The target is an S26 family signal peptidase from the Terrabacteria group, possibly just one domain: MTDRIENVLASEGLFVNTTAGVSMWPMLRDRRDVIVIRPLRDGERLKIGDVPLYRDGDRYVLHRVVGVHDGWYAIRGDNCLPTERVPNDRILGVLCEFHRGARRVNVESRGYRMYWRFWLAVWPVRKLWKLVHGGLLGLRP

The starting binder is a nanobody: QVQLQESGGGLVQAGGSLRLSCAASGSIFSTNPVGWYRQAPGKQREFVAISPPESTYYAGSVKGRFTISRDNAKNTVYLQMNSLEPEDTAVYYCNVLREDEIYWGQGTQVTVSA

Predicted structure:
């Protein structure tokens, strides 16, 4: 029996798993850290700093809101260069908690809010660093 | 295709213990997280525990009483359930997320009598 993530969210009210890849590094490590996703409530709007789970074609992506617009969000992985335009109807749920190793982090905590605000604030420096060192990792702008 | 088979359920008195097993075809558990869920009669299926390959995470209602463990050589994941309460009565399912699809087993019944 197989199922899609949105069906689990609808029937059970939570989705708990890990992520693959490094797109949300340093917050989340590849296949190590646990995420807890809840469904959006009716009429709920995401804010800058929220981390939605959304569908991109046949893939699921967990990245951070960096801009809020009418009908869509600007979303970027914490360790990524591109910013994506994501329509509201592709949002399946939002991160409410994660576990980095043994440390449990609620997304409403002050320490977590300070982390992502800092991380977004230094984006211009991080962008420049990735562009300068992209060749070392085989990445091209 | 992933095939999962739960076993180890049964009837137990309150305060007792059971050990559930989830066996998979192939070597899927070494690289994929394995979850345990349960569904009581008339209720929605709820999260119990998940084990990424090198860690564990539990729902608050079972933390300290349930322990998940793995035997990757046998492609089997276990759920040790201690200090069982009547509220733990449910069908228990294991699952695995692979390539953005969730695969469920058939479930095993656990009944805890007062």
């Amino acid at each position: 029996m197989t199922d899609r993530i949105e069906n689990v969210l609808a029937s059970e009210g939570l989705f708990v798993n890990t992520t693959a890849g490094v797109s949300m590094w340093p917050m989340l490590r590849d296949r190590r850290d646990v995420i807890v996703i809840r469904p959006l409530r009716d009429g709920e709007r995401l804010k800058i700093g929220d981390v939605p789970l959304y569908r991109d074609g046949d893939r699921y992506v967990l990245h951070r809101v960096v801009g809020v617009h009418d009908g869509w969000y600007a979303i970027r992985g914490d360790n990524c260069l591109p910013t994506e335009r994501v329509p509201n109807d592709r949002i399946l749920g939002v991160l409410c908690e994660f576990h980095r190793g043994a440390r449990r982090v609620n997304v409403e905590s002050r320490g977590y809010r300070m982390y992502w605000r800092f991380w977004l604030a230094v984006w211009p420096v991080r962008k420049l660093w990735k562009l300068v060192h992209g060749g070392l990792l085989g990445l091209r702008p | 295709q992933v095939q999962l088979q739960e076993s180890g359920g049964g009837l137990v008195q309150a305060g007792g213990s059971l050990r559930l097993s989830c066996a998979a075809s192939g070597s899927i558990f070494s690289t994929n997280p394995v979850g345990w869920y349960r569904q009581a009669p008339g209720k929605q299926r709820e999260f119990v525990a998940i084990s990424p390959p090198e860690s564990t995470y539990y729902a608050g209602s079972v933390k300290g009483r349930f322990t998940i463990s793995r035997d990757n050589a046998k492609n089997t994941v276990y759920l040790q359930m201690n200090s069982l309460e009547p509220e733990d009565t449910a069908v228990y399912y294991c699952n695995v997320l692979r390539e953005d699809e969730i695969y469920w087993g058939q479930g095993t019944q656990v009944t805890v009598s007062a």

The site includes target strand residues M1–D3, F15–N17, V34, R59, Y60 and H99, helix residues I5, V8, S11 and E12, and loop residues R4, T18, R31 and R32. Numbering runs sequentially along each chain, without an antibody scheme. All structures and outcomes here come from a prediction model; nothing is measured in an assay. Every swap is in the binder and is judged against the current lead, initially the starting design.

## Step 1: Y103T

Problem: Y103 in CDR3 rests against target T2. What happens with the smaller threonine?

Solution: Computed binding goes down, and the model cannot place the binder reliably. The ring may cover T2 in a way threonine cannot.

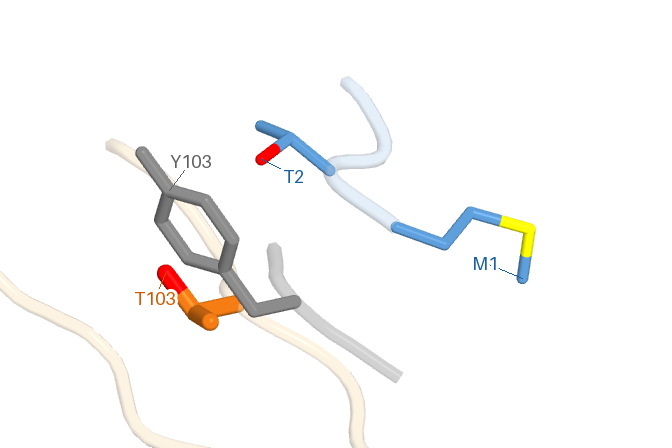
Y103T beside target M1 and T2, with the old side chain gray, the new orange and target residues blue. Here and below, any dashes link polar atoms that lie close in one sampled model; the text counts only contacts that most of the models share.

## Step 2: P52E

Problem: P52 in CDR2 contacts target T18. How does glutamate fare?

Solution: It is inferior by the score, with no dependable pose. A flexible, charged side chain may fit poorly where compact proline sits.

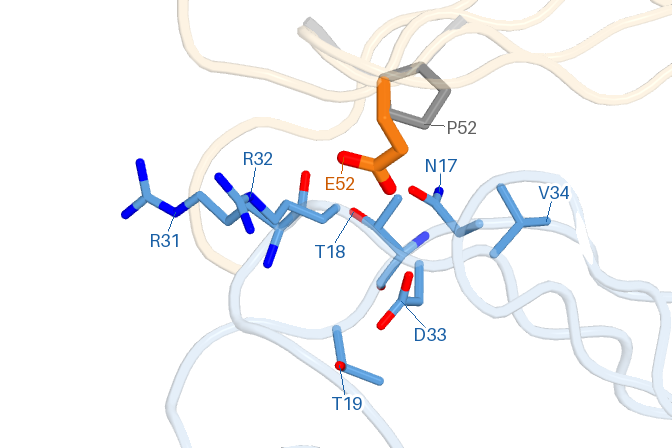
P52E, overlaid on the earlier pose, near target T18, R31, R32 and V34.

## Step 3: P52Y/L97A

Problem: P52 touches target T18, and L97 in CDR3 touches target N17. What follows from enlarging one and trimming the other?

Solution: Computed binding drops, and the pose is uncertain. Losing proline may matter again, but either swap could be responsible.

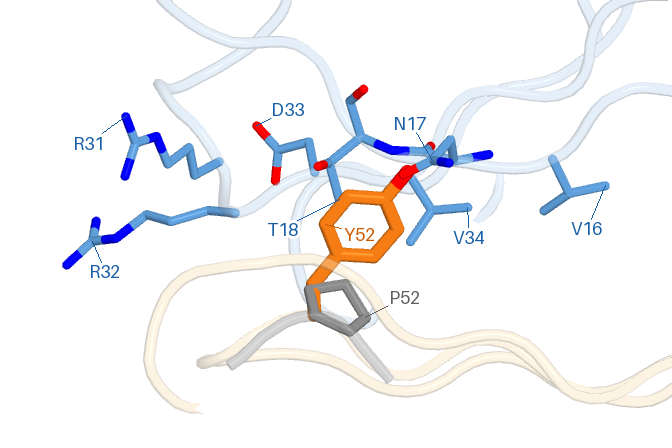
P52Y, overlaid on the earlier pose, near target T18, R32 and V34.

## Step 4: N32Y

Problem: N32 in CDR1 has no consistent target contact. What does tyrosine do here?

Solution: Computed binding goes up sharply, and N32Y joins the lead. Y32 also lacks a steady contact. Binder D100 gains a backbone hydrogen bond to target R4, while binder I102 leaves target F15. The effect may be indirect, through loop shape.

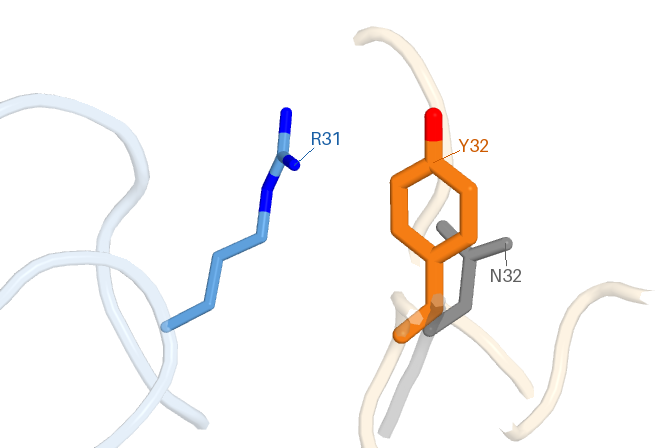
N32Y near target R31.

## Step 5: I50P

Problem: I50 in CDR2 nestles against target V16, N17 and V34. What is the effect of proline?

Solution: The variant is far inferior by the score and has no reliable pose. Proline probably sacrifices hydrophobic packing and may distort the binder's strand.

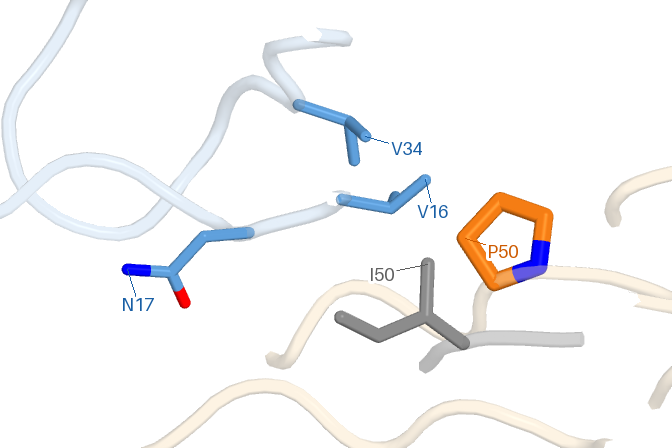
I50P beside target V16, N17 and V34.

## Step 6: Y32S

Problem: Y32 makes no persistent target contact. How does serine compare?

Solution: Computed binding falls steeply. S32 has no steady contact either, but step 4's shifts reverse: D100 loses its bond to target R4, and I102 regains target F15. Tyrosine seems to support an arrangement that small polar residues do not.

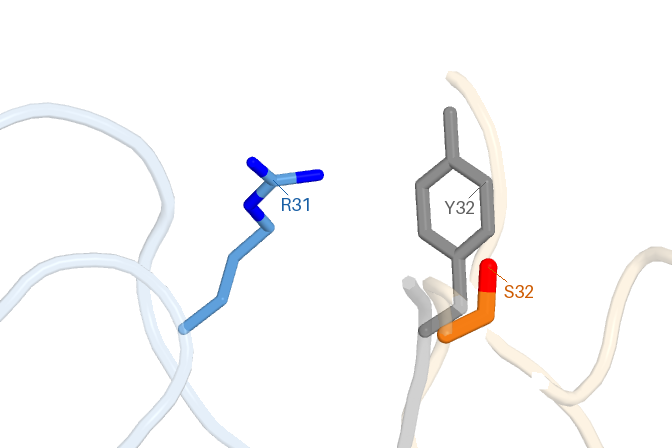
Y32S near target R31.

## Step 7: E101Y

Problem: E101 in CDR3 forms a salt bridge with target R4. What if tyrosine replaces it?

Solution: The swap is superior by the score and is kept. Y101 lies against target T2 and R4. This broader packing plausibly outweighs the lost charge pair.

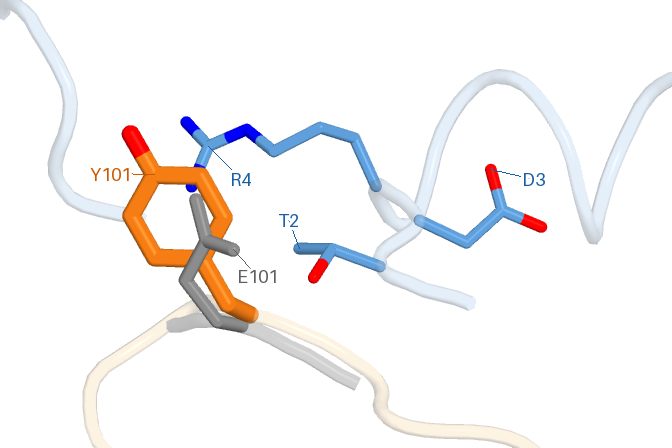
E101Y beside target T2, D3 and R4.

## Step 8: I102V

Problem: I102 in CDR3 pairs backbones with target D3 and packs against target D3, I5 and V8. What does removing one carbon do?

Solution: Computed binding goes down a long way. V102 keeps D3 and V8 but loses I5. Binder L97 picks up I5, and the hydrogen bond to target R4 passes from D100 to Y101. Shorter reach may unsettle this particular loop arrangement.

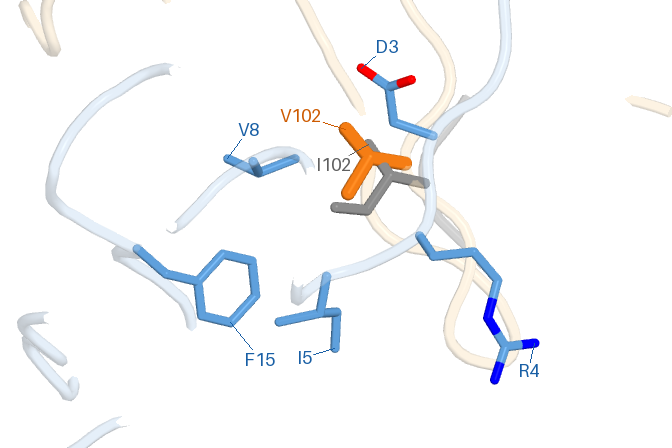
I102V among target D3, I5, V8 and F15.

## Step 9: P33A

Problem: P33 in CDR1 sits against target T18. How does alanine fare?

Solution: Computed binding rises, so the lead takes P33A. A33 only grazes target N17 and T18, while binder D100 gains a salt bridge with target R59. Removing proline's constraint may let the loops settle.

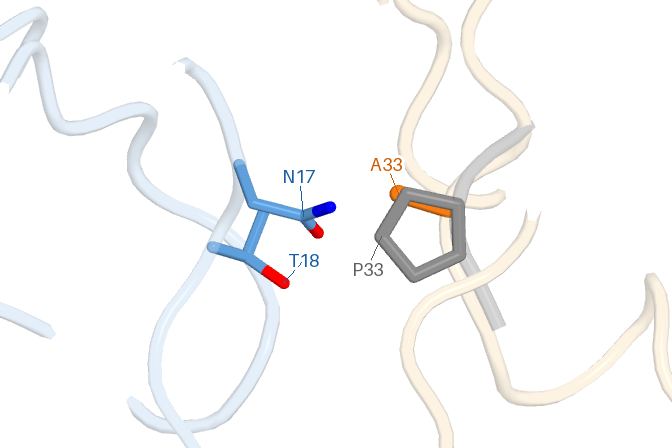
P33A near target N17 and T18.

## Step 10: I102G

Problem: I102 now touches target D3, I5, V8 and F15. What happens without its side chain?

Solution: The design is much inferior by the score. G102 retains only the backbone bond to D3. Binder W104 reaches V8, but Q44, R45 and D100 lose polar links to target S11, E12 and R4, respectively. An unfilled hydrophobic patch probably loosens the wider interface.

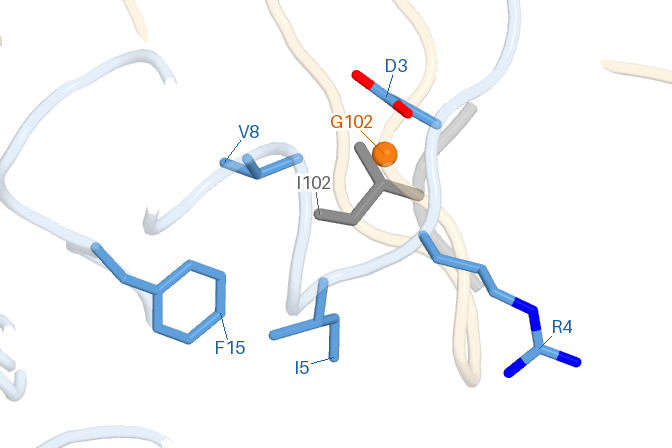
I102G among target D3, I5, V8 and F15.

## Step 11: Y57V/L97Y

Problem: Y57 in CDR2 contacts target V16, V34 and H99; L97 now contacts target I5, F15 and N17. What does this pair of swaps do?

Solution: Computed binding goes up, and both swaps carry forward. V57 keeps V34 and H99, while Y97 has leucine's partners. The contacts offer no clear explanation, and this step alone cannot apportion credit.

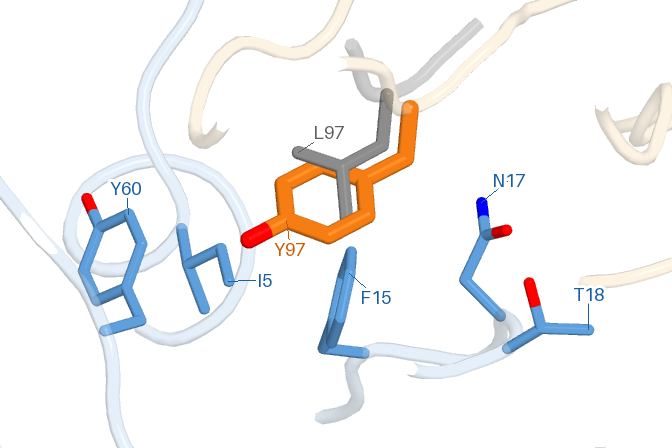
L97Y beside target I5, F15 and N17.

## Step 12: Y97L

Problem: Y97 touches target I5, F15 and N17. What if leucine returns?

Solution: The score is about level, so the lead stands. L97 touches only N17, and contacts from binder D100 to the target Y60 backbone and from binder W104 to target E12 disappear. This suggests Y57V supplies most of step 11's gain, perhaps because compact valine fits better beside target V34.

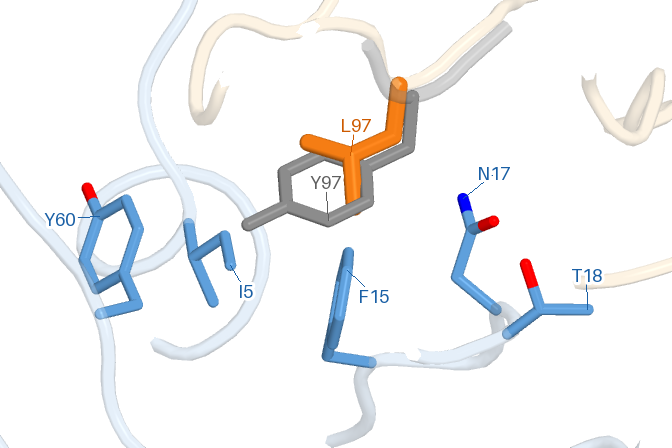
Y97L beside target I5, F15 and N17.

## Step 13: Y97L/Y101W

Problem: Y97 meets target I5, F15 and N17, and Y101 meets target T2 and R4. How do leucine and tryptophan fare together?

Solution: Computed binding hardly moves, and neither swap is kept. The losses of step 12 recur, while W101 holds T2 and R4. The larger ring apparently does the same job.

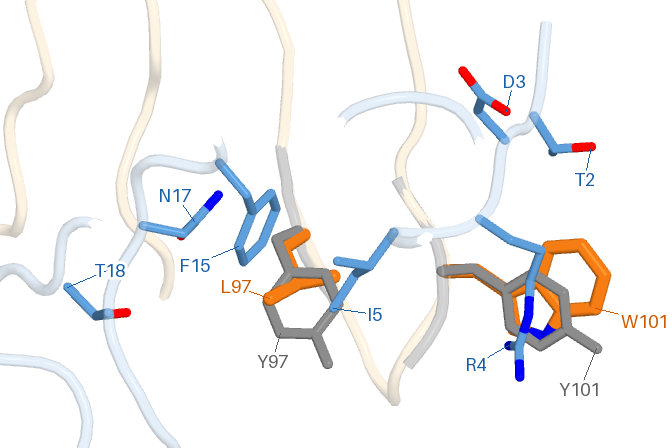
Y97L/Y101W near target T2, R4, I5, F15 and N17.

## Step 14: Y101V/I102V

Problem: Y101 covers target T2 and R4; I102 covers target D3, I5, V8 and F15. What do two valines do?

Solution: The result roughly ties with the lead, which stays. V101 keeps only T2, V102 keeps only D3 with its backbone bond, and binder Q44 loses a hydrogen bond to target E12. The contacts do not explain the contrast with step 8. Valine's cost at 102 seems to depend on the surrounding sequence, and a ring at 101 is not essential here.

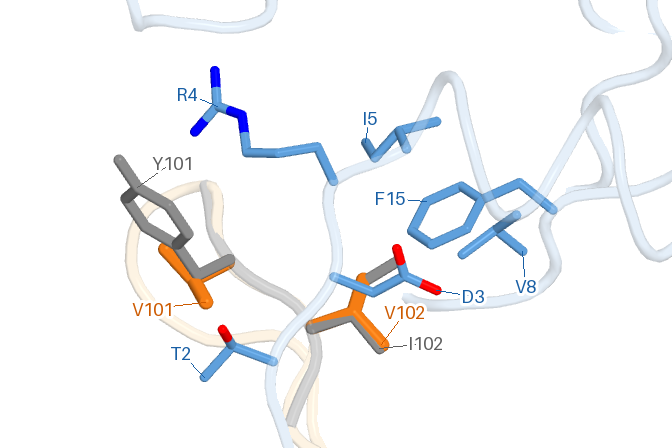
Y101V/I102V near target T2, D3, R4, I5 and V8.

## Step 15: D100F/Y103F

Problem: D100 in CDR3 packs against target R59 and Y60 and hydrogen-bonds to target R4 and the Y60 backbone. Y103 touches target T2. What about phenylalanine at both?

Solution: Computed binding is essentially unchanged, and the lead remains. Both keep their packing, and F100's backbone still bonds to R4. The Y60 hydrogen bond goes, as does binder W104's contact with target E12. The acid and hydroxyl appear dispensable, at least together.

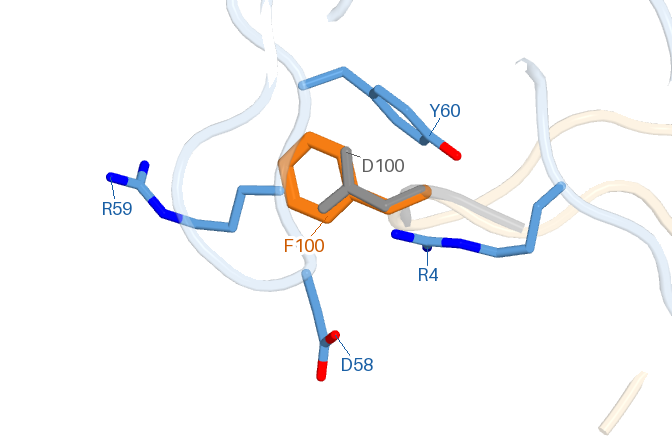
D100F beside target R4, R59 and Y60.

## Step 16: S55A

Problem: S55 in CDR2 now just brushes target R32. What does losing its hydroxyl do?

Solution: By the score, little changes, and the lead keeps serine. A55 skims target G101, and binder W104 again loses target E12. This position probably contributes little.

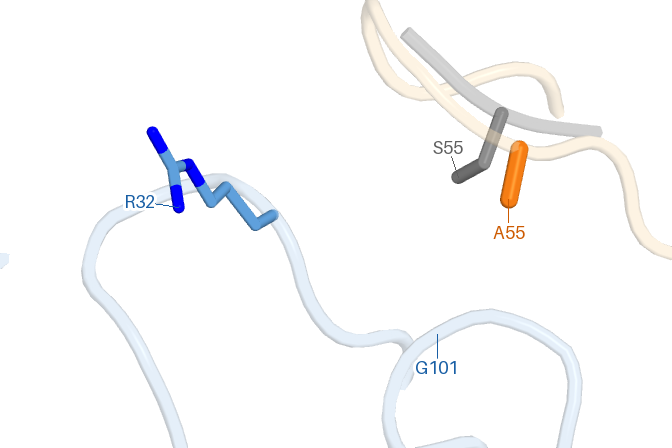
S55A near target R32 and G101.

## What the predictions favor

The best design is step 11's, carrying N32Y/P33A/Y57V/L97Y/E101Y: QVQLQESGGGLVQAGGSLRLSCAASGSIFSTYAVGWYRQAPGKQREFVAISPPESTVYAGSVKGRFTISRDNAKNTVYLQMNSLEPEDTAVYYCNVYREDYIYWGQGTQVTVSA

It is far superior to the start by the score, with a confidently modelled interface.

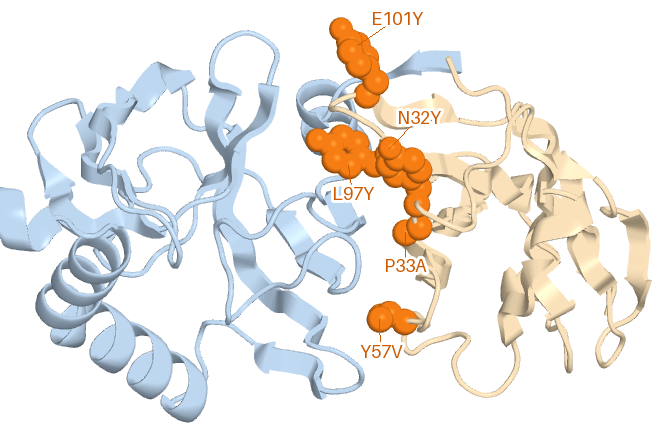
The final complex, with the target pale blue, the binder pale orange and changed side chains as orange spheres.

The predictions favor a CDR3 that runs along the target's N-terminus, with binder 102 and 104 pairing backbones with target D3 and M1. Isoleucine is the safest choice at 102, covering target I5, V8 and F15. Aromatic rings suit 101 and 103, beside target T2, while 97 takes leucine or tyrosine and 100 appears to tolerate phenylalanine.

Around target V16, T18 and V34, compact nonpolar side chains are favored: binder I50, P52 and probably V57. CDR1 does best with A33 and Y32, which contacts target R31 in the final model. The untested framework residues Q44 and R45 provide polar links to target S11 and E12.

The predictions argue against proline at binder 50, glutamate at 52, small polar residues at 32 or 103, and glycine at 102, where valine is also risky.